# An antibody Fv against a bacterial AraC-type domain

The surface covered by the binder is a patchwork of strand and loop, with exposed hydrophobic side chains lying among acidic, basic and neutral polar ones. It belongs to a bacterial AraC-type arabinose-binding/dimerisation domain-containing protein.

Target sequence: MQTASIFQNVTFQDKKPKMDLLLETNGSKEYRLAFAEGQYLKEHTTAASIIVEIVEGNIDFGVNGSKISLTKGMLVTLEPNVPHDLFAITQSIVRLSIHKKD

Starting Fv: VH: EVKLVESGGGLVQPGGSLRLSCATSGFTISSFNMAWVRQPPGKALEWLAFIRAGEYVVTTDYSASVKGRFTISRDNSQSILYLQMNTLRAEDSATYYCARPITSDSDKDYWGQGTLVTVSA VL: QVLMTQTPLSLPVSLGDQASISCRSSQSLENYRGRYLLEWYLQKPGQSPKLLIYKMSNRESGVPDRFSGSGSGTDFTLKISRVEAEDLGVYYCFQSFQKPKTFGGGTKLEIK

Co-folded model of the target and the binder:
């Protein structure tokens, strides 16, 4: 049994959100993204299905030319290779689950 | 409705300490950024300290003029914001305001009415 | 620390005049969404400050249309199209983008 805390040992960096691997299973990698207020993870893709969960804060989530505000407890799924970005309206803690390829 | 009420101001000698309180109501204090701002008599506003929203990951910022001497904190269960002021100087004499500043798409900012601190021998 | 410079320090007007207040920042206030994190506050005599404008140009709810904010680069302007008696007081610009957050020195809007 592996355990991790999404809230312990959180640090922030100046320009980019801080990305830390919390847990890894055979099926997924579970990351924490720590966004200081106003930080931006620029548009990118992931070659796997992902789930994005807002654990604390408020993220302006950009996908398909649209932006949606995500707050505590909201989840979003994306299929592989869908371009997206994240902008932290407030300080935010985000869980990123990346599905491993079969 | 949203209310902010400062207390704890008064006369204090240089080198002394004072703790200001801001009683809040009408919102969950840990869900909003909160700030302390001061204004010496007849002078400009000065931002002092900021505590960010978040129950579990709490961060704070200070102006250079008070960093190391003042500490912002909050009691989430009692809905009170604090400013602990140590090593007070004459230039710290001011009206002290607590505030809930606007965030993106919030409908309003909120300020208390202020509490006066006078640092004098 | 971002320095916020307001001009003029005092702006005497007649009621009904247009008023224009300038604020200059020592650094960019533009976030990654292209918005300037610049706010304008009014403090009337004996009162707490009250927000007028946020994100450079957005009026707070209840603020009259005669108030408008604009800017380019590091230069920001608050305009009052027709000054009314209730508009008198001290105006402050405030940047909330860089740490620590900072106010300008203030501009007193007063009757000639």
């Amino acid at each position: 049994m592996q355990t991790a805390s999404i809230f312990q040992n959180v640090t922030f960096q100046d320009k980019k959100p801080k990305m830390d691997l919390l847990l890894e299973t055979n099926g997924s990698k579970e990351y924490r993204l720590a966004f200081a207020e106003g930080q931006y993870l620029k548009e990118h893709t992931t070659a796997a299905s992902i789930i994005v969960e807002i654990v604390e804060g408020n993220i302006d989530f950009g996908v398909n030319g649209s932006k949606i505000s995500l707050t505590k407890g909201m989840l979003v799924t994306l299929e592989p290779n869908v371009p997206h970005d994240l902008f932290a309206i407030t300080q935010s803690i985000v869980r990123l689950s990346i599905h491993k390829k079969d | 409705e949203v209310k902010l009420v400062e207390s704890g101001g008064g006369l204090v000698q240089p080198g002394g300490s004072l703790r200001l309180s801001c009683a809040t109501s009408g919102f969950t204090i840990s869900s909003f950024n909160m700030a302390w701002v001061r204004q010496p008599p007849g002078k400009a506003l000065e931002w002092l300290a900021f505590i960010r929203a978040g129950e579990y990951v709490v961060t704070t910022d200070y102006s250079a003029s008070v960093k190391g001497r003042f500490t912002i904190s909050r009691d989430n269960s009692q809905s009170i914001l604090y400013l602990q002021m140590n090593t007070l100087r004459a230039e710290d004499s001011a009206t002290y305001y607590c505030a809930r500043p606007i965030t993106s798409d919030s409908d309003k900012d909120y300020w208390g009415q202020g509490t006066l601190v006078t640092v004098s021998a | 620390q971002v320095l916020m410079t307001q001009t003029p320090l005092s702006l005497p007007v007649s009621l009904g005049d247009q008023a224009s207040i300038s604020c200059r920042s020592s650094q960019s206030l533009e976030n990654y969404r292209g918005r300037y994190l610049l706010e304008w506050y009014l403090q009337k005599p004996g009162q707490s400050p009250k927000l007028l404008i946020y994100k450079m140009s957005n009026r707070e709810s209840g603020v009259p249309d005669r108030f408008s904010g604009s800017g380019s680069g590091t230069d920001f302007t608050l305009k009052i199209s027709r000054v009314e008696a209730e508009d008198l007081g001290v105006y402050y610009c405030f940047q909330s983008f860089q740490k620590p957050k900072t106010f300008g020195g203030g501009t007193k809007l007063e009757i000639k």

Binder residues are labelled HC (heavy chain) or LC (light chain) and numbered sequentially along each chain, not by an antibody scheme. Residues without a chain label are the target's. None of these binders was made or assayed, and all structures and outcomes were computed.

At the start, CDR-H2 lay against the target's hydrophobic F7, V10, F12 and I93 and reached E37, E56 and Q91. CDR-L1 covered Y40, F87 and the charged D60, K67 and D85. Each design was built on, and compared with, the best so far, called the reference.

## The surroundings of target E37

The first design combined HC R52->N with LC N31->F. The arginine had formed a salt bridge with E37 and rested on Q91, while the asparagine lay against F87. The prediction was essentially unchanged, and the starting Fv remained the reference. Both new side chains kept their packing partners. The bridge disappeared and LC R33 lost D60, but HC N33 gained a hydrogen bond to E37, perhaps in partial compensation.

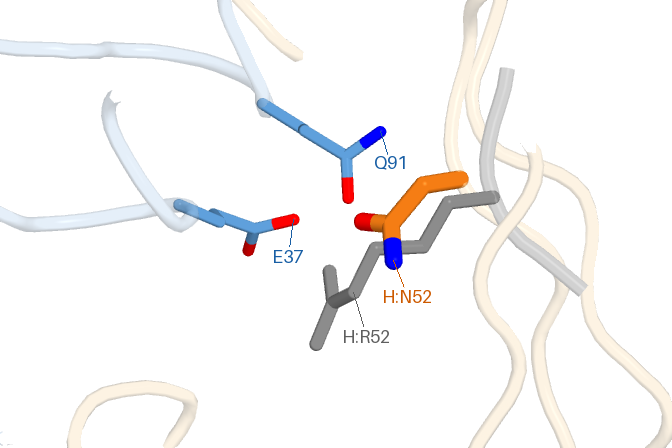
HC R52->N beside target E37 and Q91, with the old side chain gray, the new one orange and target residues blue, as in all close-ups. Each close-up shows one of several predicted models, with close polar atoms joined by dashes; some don't hold up in repeat predictions, and the text doesn't count them.

LC K101->R changed a CDR-L3 lysine that only grazed E37. This design came out ahead in the prediction and became the reference. The arginine formed a salt bridge with E37, probably helped by the reach and broad hydrogen-bonding edge of its guanidinium group. Elsewhere, HC N33 bonded to E37, HC E55 paired with K72, and HC T103 settled against T90.

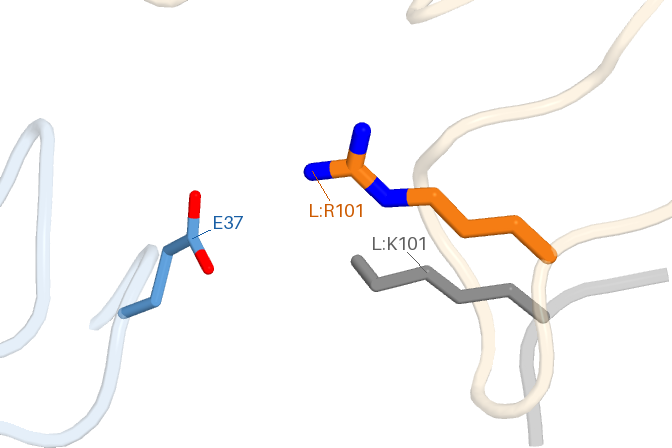
LC K101->R with target E37.

## CDR-H2 along target F7, E56 and E37

HC G54->F, HC Y56->E and LC Y32->H were introduced together. The glycine had brushed E56, HC Y56 had lain against F7 and E56 with a backbone hydrogen bond to the latter, and LC Y32 had covered Y40. The set was predicted to destabilize the complex severely, leaving no reliable binding geometry. An acid beside E56 or a bulky ring in place of glycine could each have been responsible.

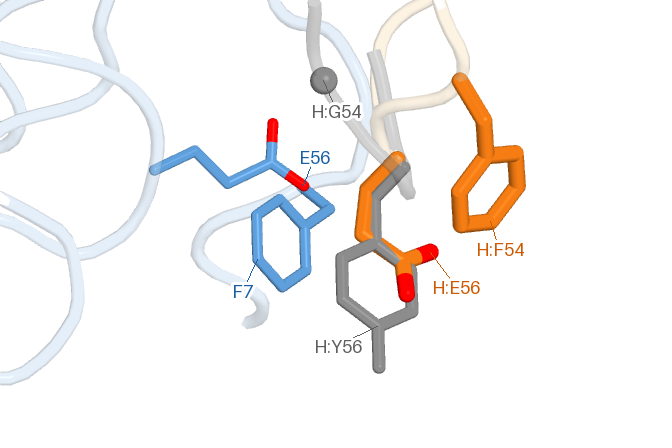
HC Y56->E and HC G54->F near target F7 and E56.

HC Y56->N altered that same tyrosine over F7 and E56 on its own. The design fell far behind in the prediction and could not be placed with confidence. Since asparagine retains the backbone groups, the likely cause was the loss of the broad ring against F7.

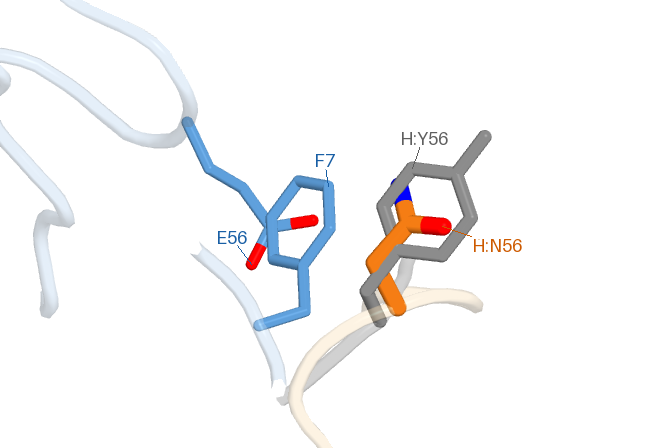
HC Y56->N beside target F7 and E56.

HC R52->H replaced an arginine bridged to E37, and HC I102->K replaced a CDR-H3 residue with no lasting target contact. The pair was predicted to stabilize the complex and was carried forward. The histidine hydrogen-bonded to E37 and packed against Q91, while the lysine found no steady partner. With LC R101 already pairing with E37, a compact polar ring may have sufficed here, although the two replacements were not separated.

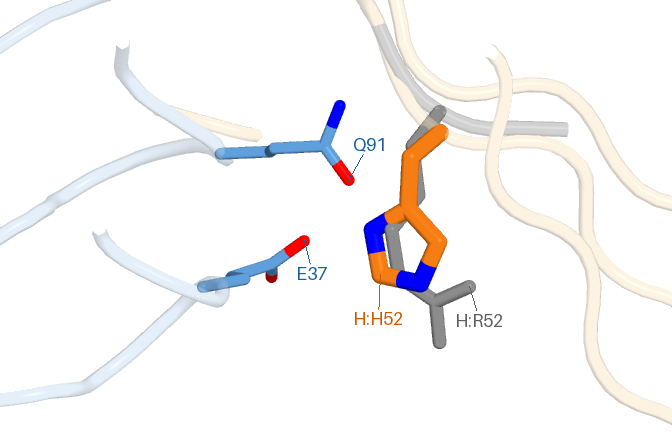
HC R52->H with target E37 and Q91.

The next design paired HC E55->R with HC V58->A. The glutamate had made a backbone hydrogen bond to E56, and the valine had no regular contact. It came out far behind in the prediction, without a dependable pose. Reversing the charge near K72 may have been unfavorable, or the smaller alanine may have supported the loop less well.

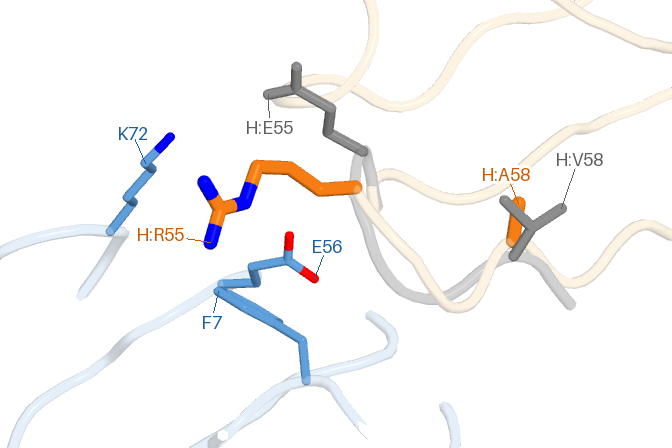
HC E55->R and HC V58->A, with target F7, E56 and K72.

## Light-chain loops and the CDR-H2 contact patch

LC N31->R and LC R101->Y exchanged a faint contact with F87 and a salt bridge with E37, respectively. A large destabilization was predicted. LC R31 bonded to the G38 backbone and lay on F87, while LC R33 lost its contact with that ring. LC Y101 offered E37 only a neutral hydrogen bond, plausibly a poor substitute for a charge pair.

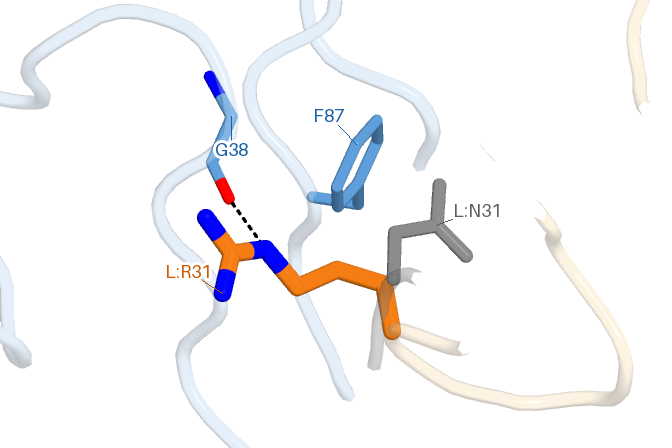
LC N31->R beside target G38 and F87.

HC E55->L, HC V57->T and LC Y32->E followed. HC E55 had bonded to E56 through the backbone, and LC Y32 had rested on Y40. HC V57 had nestled among V10, F12 and I93, with a backbone bond to Q91. The prediction put this design far behind and gave no trustworthy arrangement. Threonine resembles valine in shape but brings a hydroxyl into a hydrophobic site, one possible cost among several.

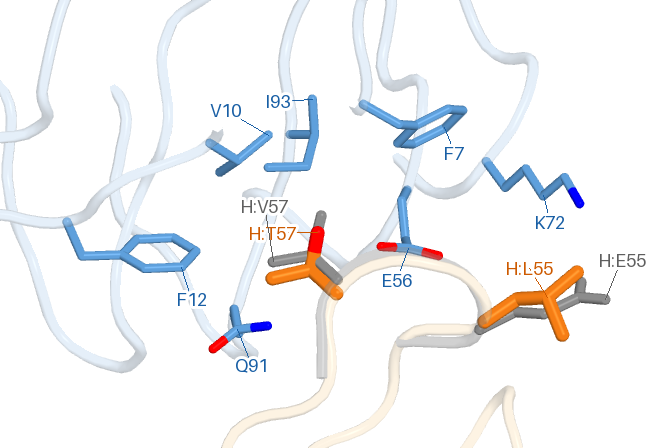
HC V57->T and HC E55->L, with target residues including V10, F12, E56 and I93.

Another design joined HC Y56->I, LC N31->L and LC R33->N. Besides the tyrosine on F7 and E56 and the marginal asparagine, it changed an arginine that bridged to D60 and lay on F87, close to the like-charged K67. Severe destabilization was predicted, and the pose became uncertain. Contacts on both chains were at stake, so no single replacement could be blamed.

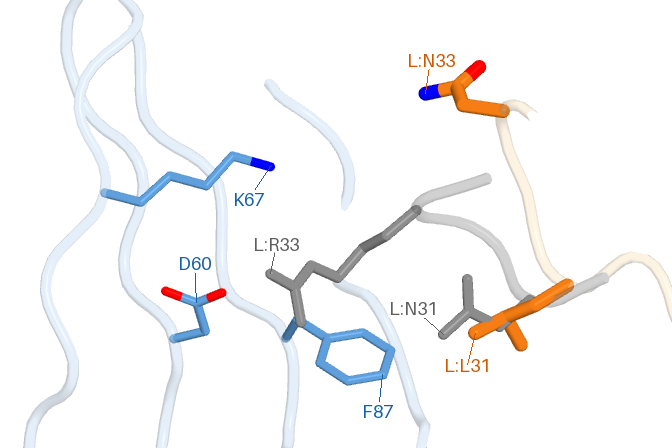
LC R33->N and LC N31->L near target D60, K67 and F87, with the variant laid onto the earlier design's pose.

HC Y56->D, HC T103->V and LC R33->K altered the contacts with F7 and E56, with T90, and with D60 and F87, respectively. This design also finished far behind in the prediction, with no well-defined complex. A short acid seemed ill suited to both F7 and E56, though the other replacements may have contributed.

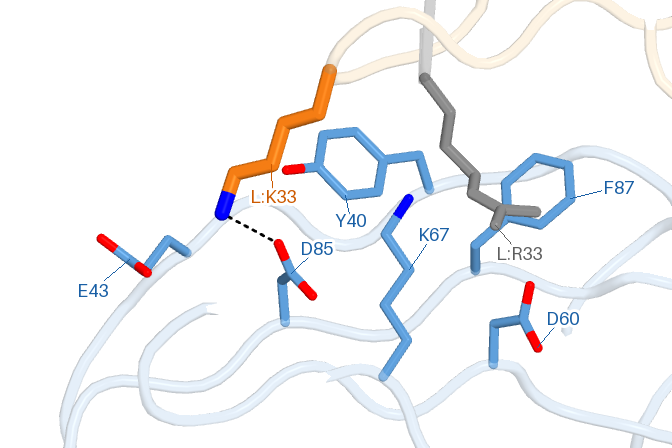
LC R33->K among target residues including Y40, D60, K67, D85 and F87.

## CDR-L1 over target Y40, D60 and F87

LC Y32->W enlarged the ring on Y40, while LC R33->G removed the side chain serving D60 and F87. Together they were predicted to destabilize the complex. The tryptophan stayed on Y40, but the glycine made no persistent contact. Losing the arginine's interactions probably outweighed any relief from repulsion by K67.

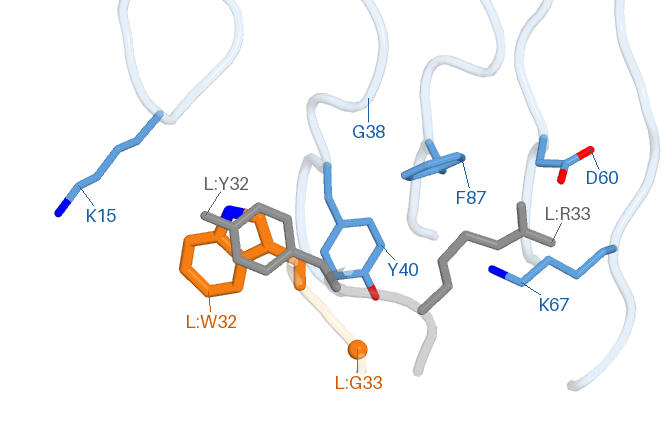
LC R33->G and LC Y32->W, with target residues including Y40, D60, K67 and F87.

LC N31->R was then combined with LC R33->K, replacing the slight touch on F87 and the arginine bridged to D60. The design came out behind in the prediction. LC R31 again reached the G38 backbone and F87, and LC Y32 and LC R35 also met F87, yet the lysine engaged nothing steadily. Positive charge alone apparently did not reproduce the arginine's role.

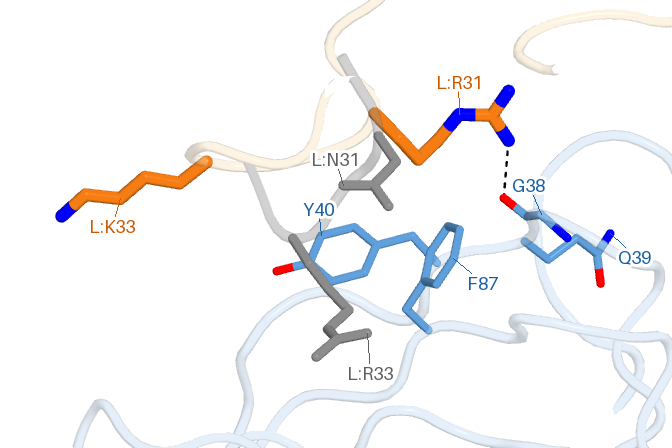
LC R33->K and LC N31->R near target G38, Q39, Y40 and F87, with the old binder laid onto the new pose.

## CDR-H2 and the target's hydrophobic cluster

HC F50->K changed a ring that scarcely reached E37, and HC Y56->F removed the hydroxyl from the tyrosine on F7 and E56. The prediction placed this pair ahead, making it the reference. The lysine added a salt bridge to E37, while the phenylalanine preserved the tyrosine's contacts. The new charge pair was the likelier source of the gain, although it was not tried alone.

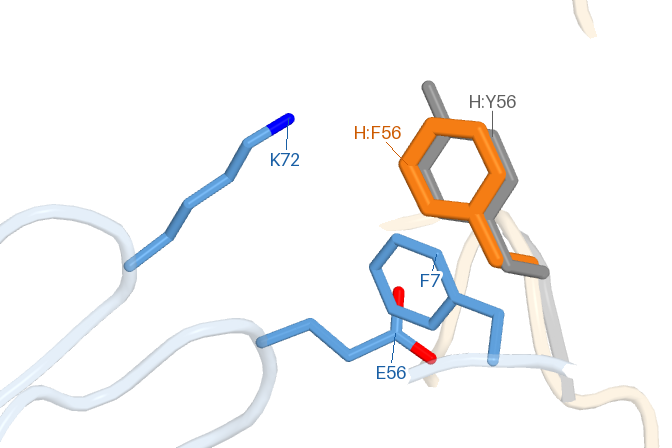
HC Y56->F with target F7, E56 and K72.

HC F56->E, at the ring covering F7 and E56, was accompanied by HC V58->A, at a residue without steady contact. They were predicted to destabilize the complex strongly. The glutamate kept the same partners and backbone bond, but HC A53 left T90 and HC V57 lost I93 while gaining F7. Mere contact was seemingly not enough when it placed an acid against an aromatic ring and another acid.

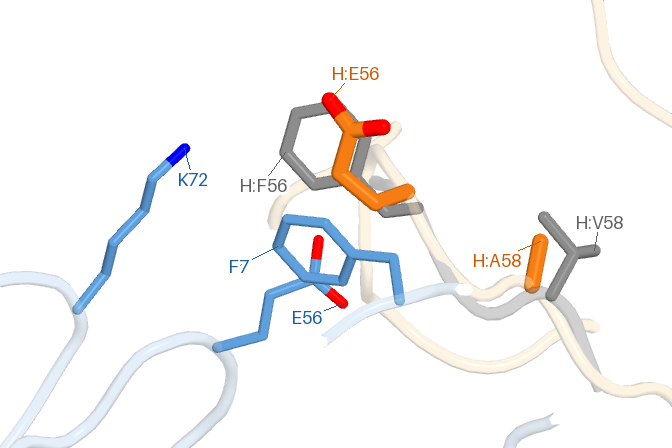
HC F56->E and HC V58->A near target F7, E56 and K72.

HC A53->L, HC F56->Y and LC Y32->P changed residues lying on T90, on F7 and E56, and on Y40, respectively. The result was about level in the prediction, so the reference stood. The leucine stayed on T90, the proline touched Y40 and F87, and LC R33 bonded to the D60 backbone. However, HC Y56 kept only F7, HC V57 lost E56 and I93, and HC E55 lost K72. Gains in CDR-L1 may have offset a loosened CDR-H2.

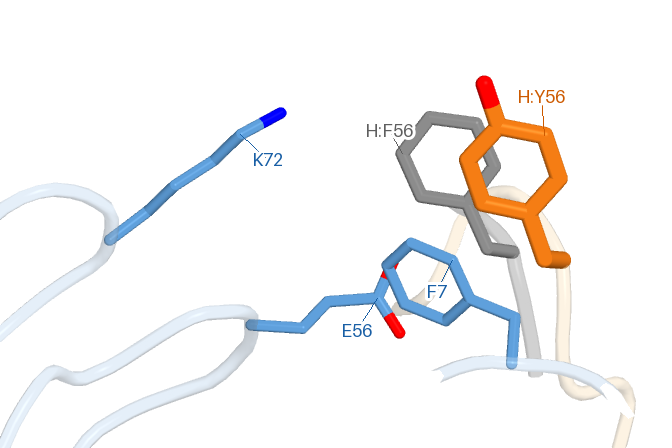
HC F56->Y beside target F7, E56 and K72.

HC F56->V and LC R101->V replaced the ring on F7 and E56 and the arginine bridged to E37. The design fell behind in the prediction. HC V56 held its partners and also reached I93, but HC V57 lost I93 and E56, and HC E55 lost K72. LC V101 had no stable contact. Both the missing salt bridge and the smaller hydrophobic face were plausible costs.

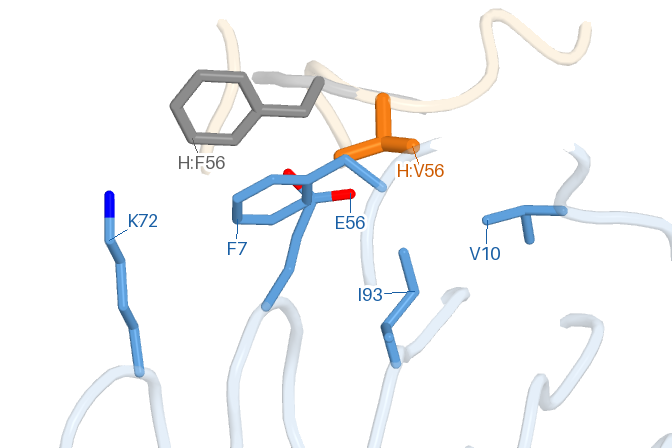
HC F56->V with target F7, V10, E56, K72 and I93.

HC F56->Y and LC Y32->P, at the contacts with F7, E56 and Y40, returned alongside LC E30->L, at a position with no steady partner. This combination was predicted to stabilize the complex and became the reference. The tyrosine kept the phenylalanine's contacts, the proline sat on Y40, and the leucine stayed clear of the target. The contacts did not explain the gain, although proline may have stiffened CDR-L1. The contrast with the earlier proline design could reflect either LC L30 or the retention of HC A53.

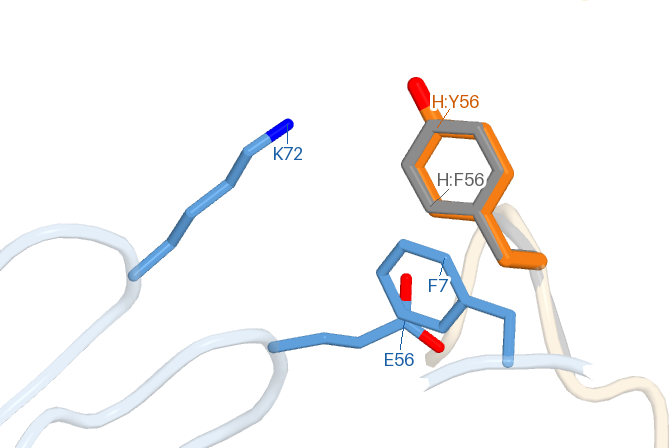
HC F56->Y, drawn with target F7, E56 and K72.

HC V57->F was paired with LC N31->S. The valine had fitted among V10, F12 and I93, with backbone bonds to E56 and Q91, whereas the asparagine only skimmed F87. The design came out far behind in the prediction. The phenylalanine touched F7, V10 and I93 but lost F12 and the backbone bonds, and the serine made no steady contact. HC A53 also left T90 and HC Y56 no longer packed against E56, suggesting that the oversized ring had displaced the loop.

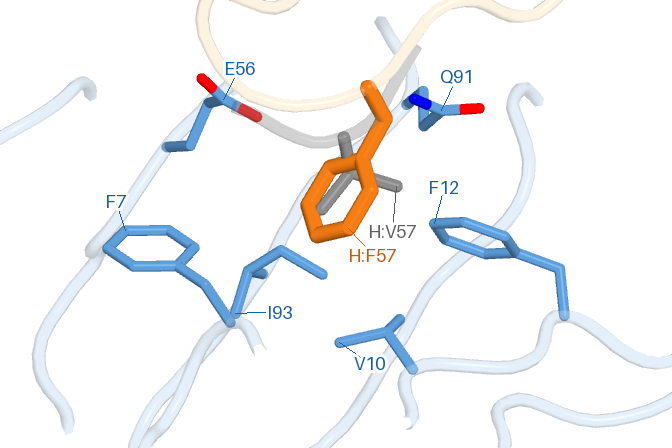
HC V57->F among target F7, V10, F12, E56, Q91 and I93.

## The interface as a whole

The best design overall was the one that introduced LC E30->L, and it stood far ahead of the start in the prediction, with a confidently modelled interface. It carried HC F50->K, HC R52->H, HC I102->K, LC E30->L, LC Y32->P and LC K101->R, while HC position 56 had returned to tyrosine.

Final Fv: VH: EVKLVESGGGLVQPGGSLRLSCATSGFTISSFNMAWVRQPPGKALEWLAKIHAGEYVVTTDYSASVKGRFTISRDNSQSILYLQMNTLRAEDSATYYCARPKTSDSDKDYWGQGTLVTVSA VL: QVLMTQTPLSLPVSLGDQASISCRSSQSLLNPRGRYLLEWYLQKPGQSPKLLIYKMSNRESGVPDRFSGSGSGTDFTLKISRVEAEDLGVYYCFQSFQKPRTFGGGTKLEIK

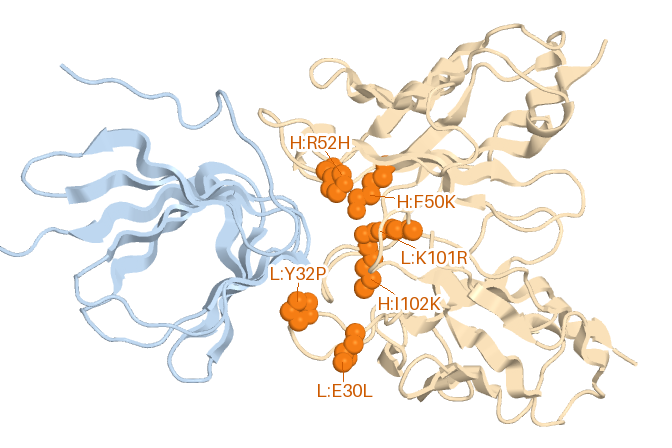
The whole final complex, with the target pale blue, the binder pale orange and side chains that differ from the start as orange spheres.

The predictions favored surrounding E37 with positive and polar groups: salt bridges from HC K50 and LC R101, a hydrogen bond from HC N33, and HC H52 packed alongside. At the hydrophobic cluster, they favored tyrosine or phenylalanine at HC 56 against F7, and a compact valine at HC 57 among V10, F12 and I93. Backbone bonds to E56 and Q91 held this loop in the model, supported by HC E55 pairing with K72 and HC T59 bonding to Q91. On the light-chain side, they favored arginine at LC 33, bridging D60 and D85 and lying on F87, whereas Y40 accepted either an aromatic ring or proline at LC 32.

The clearest thing to avoid was a small polar residue at HC 56. Because the other unfavorable replacements came in combinations, the predictions argued more tentatively against acidic or aliphatic residues there, bulk or polarity at HC 57, and giving up HC E55, LC R33 or LC R101.